Recognition of a Crp/Fnr family regulator by a helical minibinder

A surface that mixes hydrocarbon with charge poses a double problem: a partner must cover the nonpolar side chains without stranding the charged ones away from water. The Crp/Fnr family transcriptional regulator from Bauldia presented such a site, largely helical, to a 64-residue minibinder that met it with two helices. All structures and binding outcomes described here were computed, and none was measured.

Target sequence: MNGVIEDGIAAAMGRAGVPVRTYHQGAVVFVKDDEADCAYVVKTGRVEIREKGRVLESIGPGEIFGEVGMIDRGRRSASAVAIEPTEVHMIDREAFDRLVRGDAEFSLAIMRDLARRLRSMNAHQSPPTGLPLAPGLGGRRSAG

Starting binder: SEEEEFIEELAEEVEEAEEELEERRRRARRGGGENEEEVEEFNQYLLQILFAVVRFLYVLRISR

Co-folded model of the target and the binder:
């Protein structure tokens, strides 16, 4: 339940008037080495960041992707694929600059999202399997 | 490691920034105004942090 941060970003997207785009499952949002002049925020659905078939990141609702090219004006460093029906807010450079300069809540939400992703990429070897937490409530949630 | 230290430092700065924003909201509810210079400085500070985070993420992604 990420409501406060996601709501803040969603409200900022609406005020800035950024368009919503829809992708079907399997659709490619961008390909590695494409020029990058926009970023995206997932509204619903899920996007994977991939390189040579490997999944580098999984991006869910309220999370930004494609933002690196907004900063360094470089090419896409990986490909982005919708792995389910997905709606995104599309943020071009003018909108991105306006949001980060004029909306402290937007900037903080982006920083929190990126910090969380950095922690996930760097410190993922937690030992959770030793916890006998009683999950019988919802049953086994995952198939794995 | 230096990566863990950077991530901890970022998390602390985000928490401090959130507390500052909450204080600004409280002042605004009491009718207190915000100084334009303070708002601009705060936004510039946040932008610098954002640039640093994005560059660090890029470097980490390349080095992996």

In the starting model, binder helix 2 laid a row of nonpolar side chains across target residues including V68, I71, M111 and L118. Helix 1 added further nonpolar contacts and salt bridges to target E105 and R112. Each mutant was made from the best design so far, called the template, and was compared with it.

1. Variant N43L was predicted to be a compromised binder. In helix 2, N43 had rested against target R101 and hydrogen-bonded to its backbone. A leucine side chain cannot make that bond, a plausible cost, although the mutant could not be placed reliably on the target.

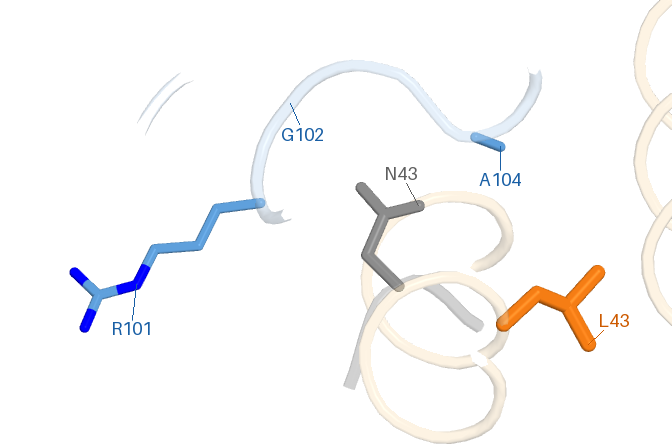
N43L laid onto the template's pose, with the old side chain gray, the new one orange, and target R101, G102 and A104 blue. In every panel, a dashed line is a polar contact in that particular model; the description keeps to bonds found in a majority of the models.

2. R64Q was tried, and modelled binding held steady. The binder's terminal arginine had formed hydrogen bonds with target N122 and the backbone of M121, whereas glutamine only grazed M121 and Q125. Those bonds, made from a loop, apparently contributed little. The template retained R64.

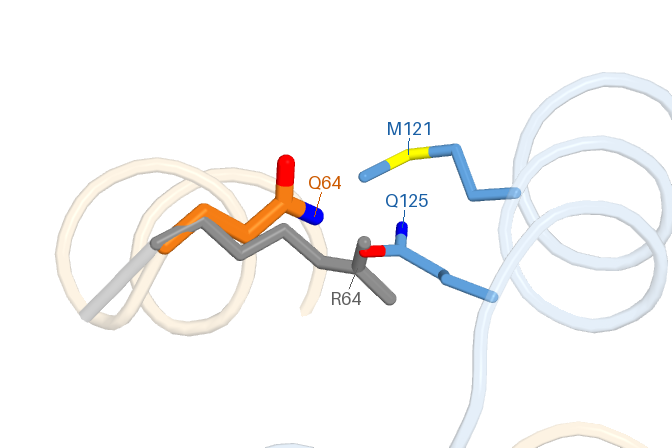
R64Q beside target M121 and Q125, with the old binder laid onto the new pose.

3. Bearing Y58R, the binder was predicted to bind more strongly. The tyrosine in helix 2 had leaned on target V68. Arginine kept that contact and added a salt bridge to target D72 and a hydrogen bond to the backbone of R75, probably the source of the gain. As the pose shifted, binder F51 and V54 also met target D72, and F51 left target I71. This mutant became the template.

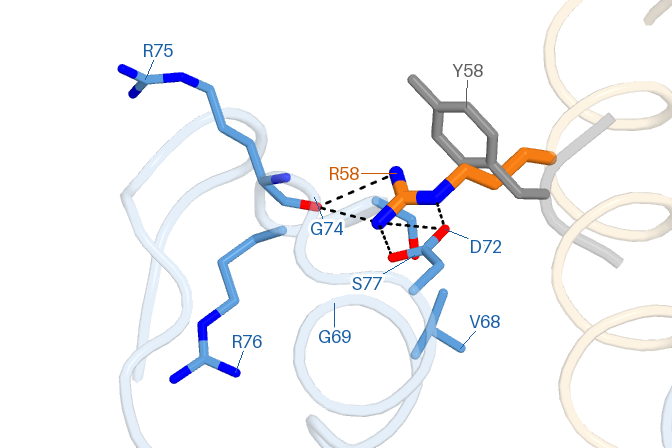
Y58R among target V68, D72, R75 and their neighbours.

4. The binder was altered by L46W, and its computed grip loosened. L46, in helix 2, had fitted against target A104, S107 and M111; tryptophan retained only M111. The ring was probably too large, since the binder moved and its I49 and L50 both lost target M111. New helix 1 contacts with target L118, R119 and N122 did not compensate.

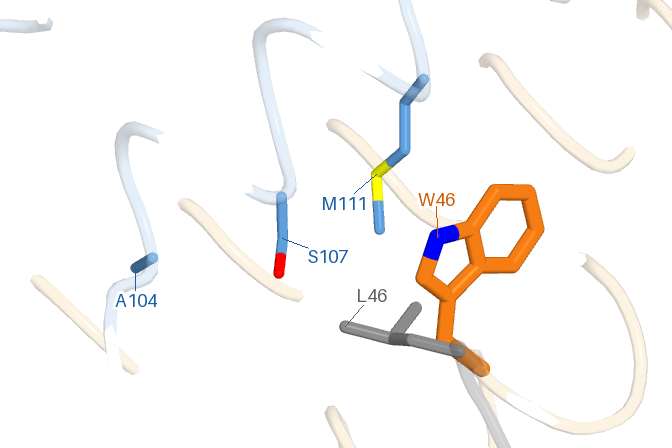
L46W with target A104, S107 and M111.

5. With L50H, the binder held the target far less firmly in the model. From the middle of helix 2, L50 had nestled among target I71, I110 and M111. No dependable pose emerged for the mutant, but burying a polar imidazole among these nonpolar groups was likely to be costly.

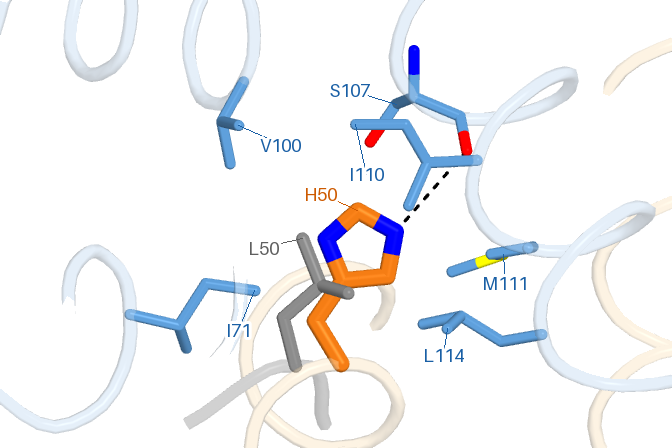
L50H amid target residues including I71, I110, M111 and L114.

6. Swapping in R58Q left a weaker predicted binder. In a shifted pose, glutamine still touched target V68 but lacked the salt bridge to D72 and the hydrogen bond to the R75 backbone. Polarity alone seemed insufficient without arginine's reach and positive charge.

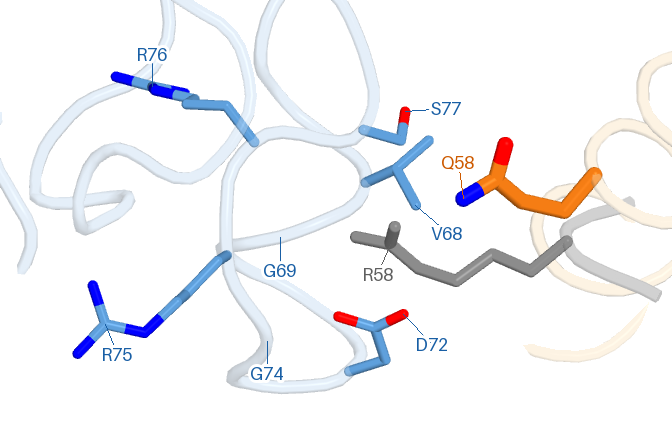
R58Q with target V68, D72, R75 and nearby residues.

7. Variant E4L+E8H+L46M behaved as a poorer binder in the model. In helix 1, position 4 only brushed target N122 before and after, while H8 gained a hydrogen bond to it. In helix 2, M46 kept target S107 and M111 but lost A104, as tryptophan had. That loss may have mattered, but the pose shifted and no single mutation could be blamed.

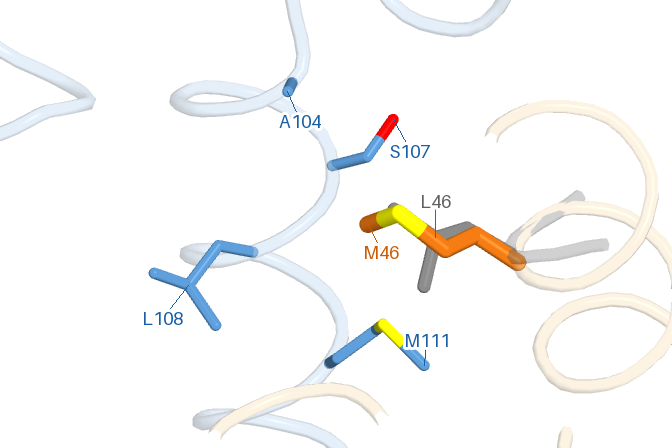
L46M near target A104, S107, L108 and M111, with the old binder laid onto the new pose.

8. When L57V was tried, predicted binding stayed about level. The shorter side chain, late in helix 2, kept target L118 but no longer reached M121, suggesting that this contact was dispensable. The template kept leucine.

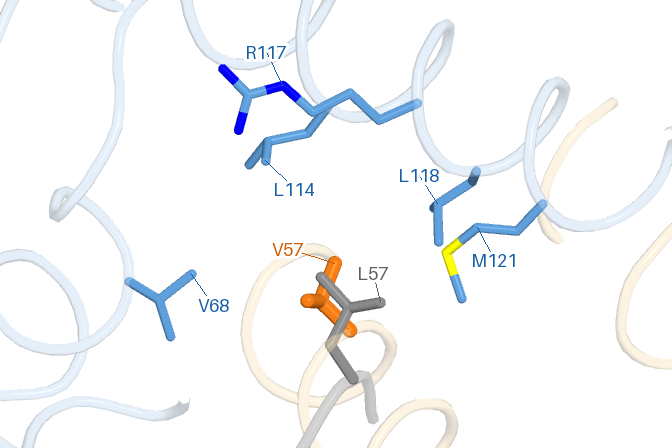
L57V with target V68, L114, R117, L118 and M121.

9. Carrying E19M, the binder bound with essentially unchanged computed strength. Neither side chain at this helix 1 position made lasting contact with the target, which probably explained the indifference. The pose shifted, bringing binder R64 against target Q125 and easing binder R58 out of close packing with target D72. The mutation was not retained.

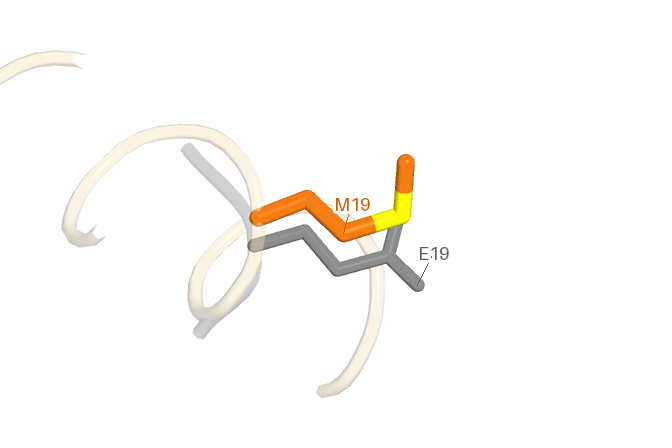
E19M, with the old binder laid onto the new pose and no target residue close enough to draw.

10. The mutation R58E loosened the binder's predicted grip. Glutamate merely skimmed target V68 and S77, the bonds to D72 and R75 vanished, and binder F51 and V54 also parted from target D72. Repulsion between carboxylates may have compounded the loss of arginine. In the altered pose, a new salt bridge from binder E8 to target R119 was not enough to offset it.

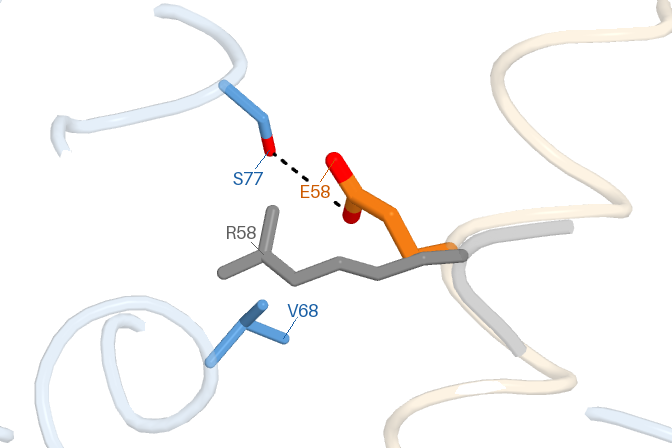
R58E beside target V68 and S77, with the old binder laid onto the new pose.

11. With N43I, the modelled binder held the target less firmly. In this template N43 lay only lightly against target R101, G102 and A104. Isoleucine settled against R101, while binder L57 lost target M121. These contacts did not readily explain the decline, but together with N43L it suggested that position 43 disfavoured branched hydrocarbon side chains.

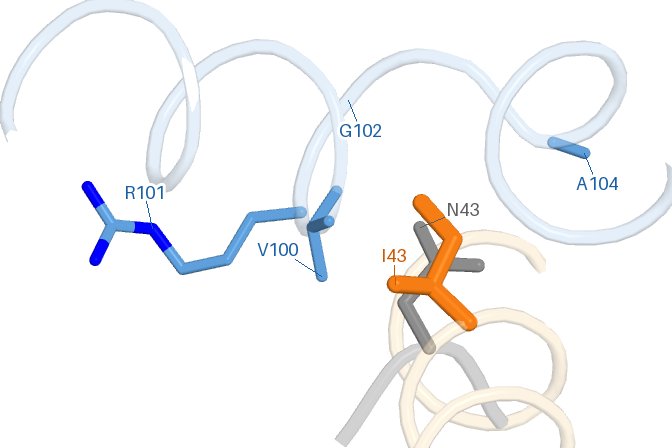
N43I with target V100, R101, G102 and A104.

12. Introducing E3D+V14D+R58V left a far weaker predicted binder, with no trustworthy pose. In helix 1, E3 had scarcely reached target Q125, whereas V14 had covered target M111. Aspartate at position 14 would put charge against that methionine, and valine at position 58 could not pair with target D72. Either could have hurt, but their effects were not separated.

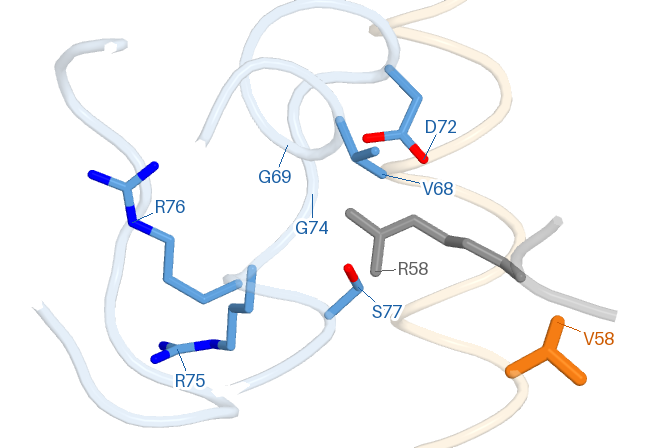
R58V laid onto the template's pose, near target V68, D72 and R75.

13. Variant L47I was modelled as a compromised binder. This helix 2 position kept its contact with target V100 and added R101. However, the pose changed, binder F51 traded target D72 for I71, and binder L57 lost target M121. Branching nearer the backbone may have disturbed the seating of the helix, though the contacts gave no clear cause.

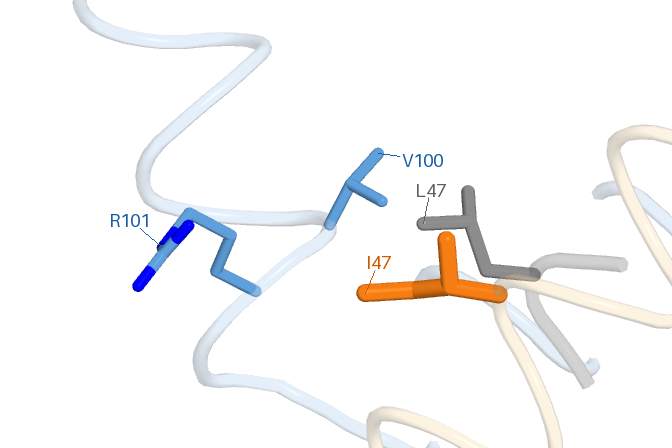
L47I beside target V100 and R101.

14. L57M was tried, and computed binding held steady. Methionine kept target L118 and exchanged M121 for L114. With the accompanying shift, binder L50 reached target V100 and binder F51 reached target I71, while binder R58 sat less snugly against target D72. Position 57 again appeared tolerant, and the template was unchanged.

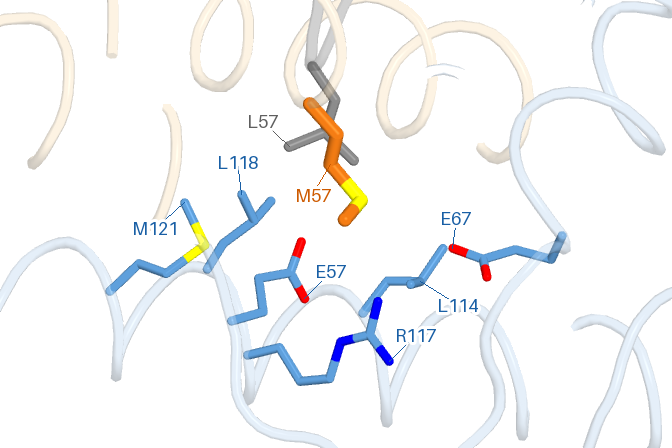
L57M among target residues including L114, R117, L118 and M121.

15. Bearing L21F, the binder was predicted to bind far more strongly. L21, in helix 1, had touched target A104 and L108. Phenylalanine kept both and extended to E105, and elsewhere binder E8 formed a salt bridge with target R119. The broad ring probably covered this stretch of target helix more completely. This mutant became the template.

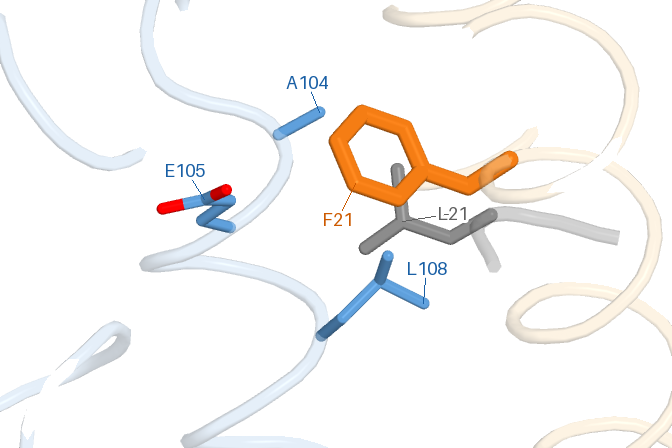
L21F with target A104, E105 and L108.

16. The binder was altered by V53L+R61I+R64Q, and its modelled grip tightened. In helix 2, L53 added target M111 and A115 to valine's contact with L114. I61 gave up arginine's hydrogen bond to target S77 and lay against E51, L56 and M121. Terminal Q64 only grazed target R54. Binder L57 gained target R117, while binder E4 and E15 lost target N122 and R119, respectively. Because R64Q alone had been neutral earlier, fuller nonpolar packing at position 53, 61 or both was the likelier cause. All three mutations entered the template.

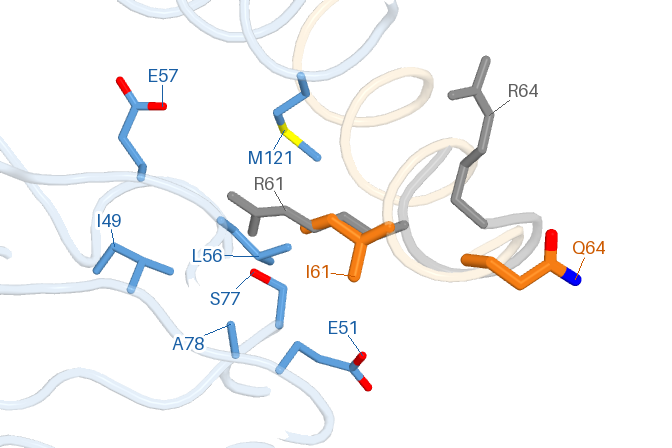
R61I and R64Q with target residues including E51, L56, S77 and M121.

17. Swapping in L57Y left a binder predicted to be about equally good. Tyrosine retained target L118 and M121 and exchanged R117 for V68. The position seemed roomy enough for a ring but gained nothing from it, so leucine stayed.

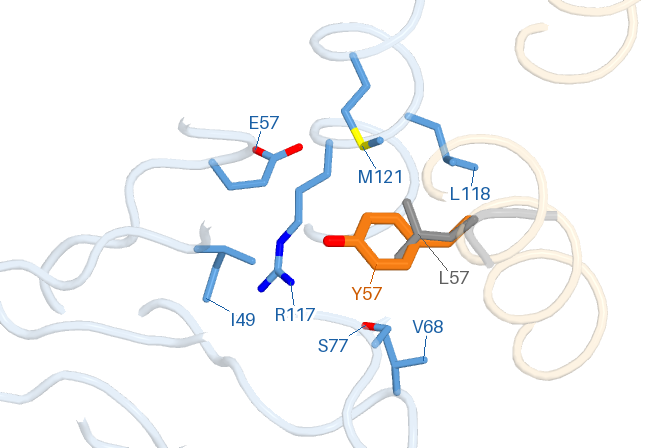
L57Y among target residues including V68, R117, L118 and M121.

The best design overall was mutant 16, which carried L21F+V53L+Y58R+R61I+R64Q. It was predicted to bind far better than the starting binder, and its interface was modelled with confidence.

Final binder: SEEEEFIEELAEEVEEAEEEFEERRRRARRGGGENEEEVEEFNQYLLQILFALVRFLRVLIISQ

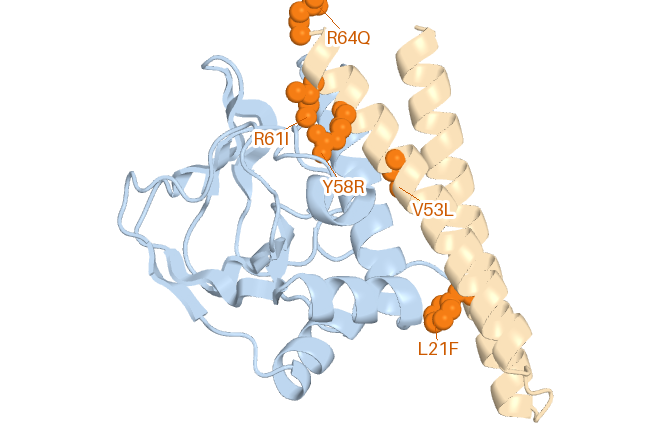
The whole final complex, with the target pale blue, the binder pale orange, and side chains that differ from the start as orange spheres.

The predictions favoured a binder with a closely fitted nonpolar centre and matched charges around it. In helix 2, leucines at positions 46, 47 and 50 covered the target surface around I71, V100, A104 and M111. L53 and I61, supported only as part of a joint change, extended that cover. Helix 1 did best with phenylalanine at position 21 over target A104, E105 and L108, while its E8, E18 and R25 paired with target R119, R112 and E105. Binder position 58 favoured arginine, long and cationic, facing target D72, and position 43 favoured asparagine beside the backbone of target R101. Binder positions 19, 57 and 64 tolerated the replacements tried.

The models argued against a bulky ring at binder position 46, isoleucine at 47, a polar ring at 50, branched hydrocarbons at 43, and neutral or acidic residues at 58. Less certainly, they also disfavoured an acid at position 14, beside target M111.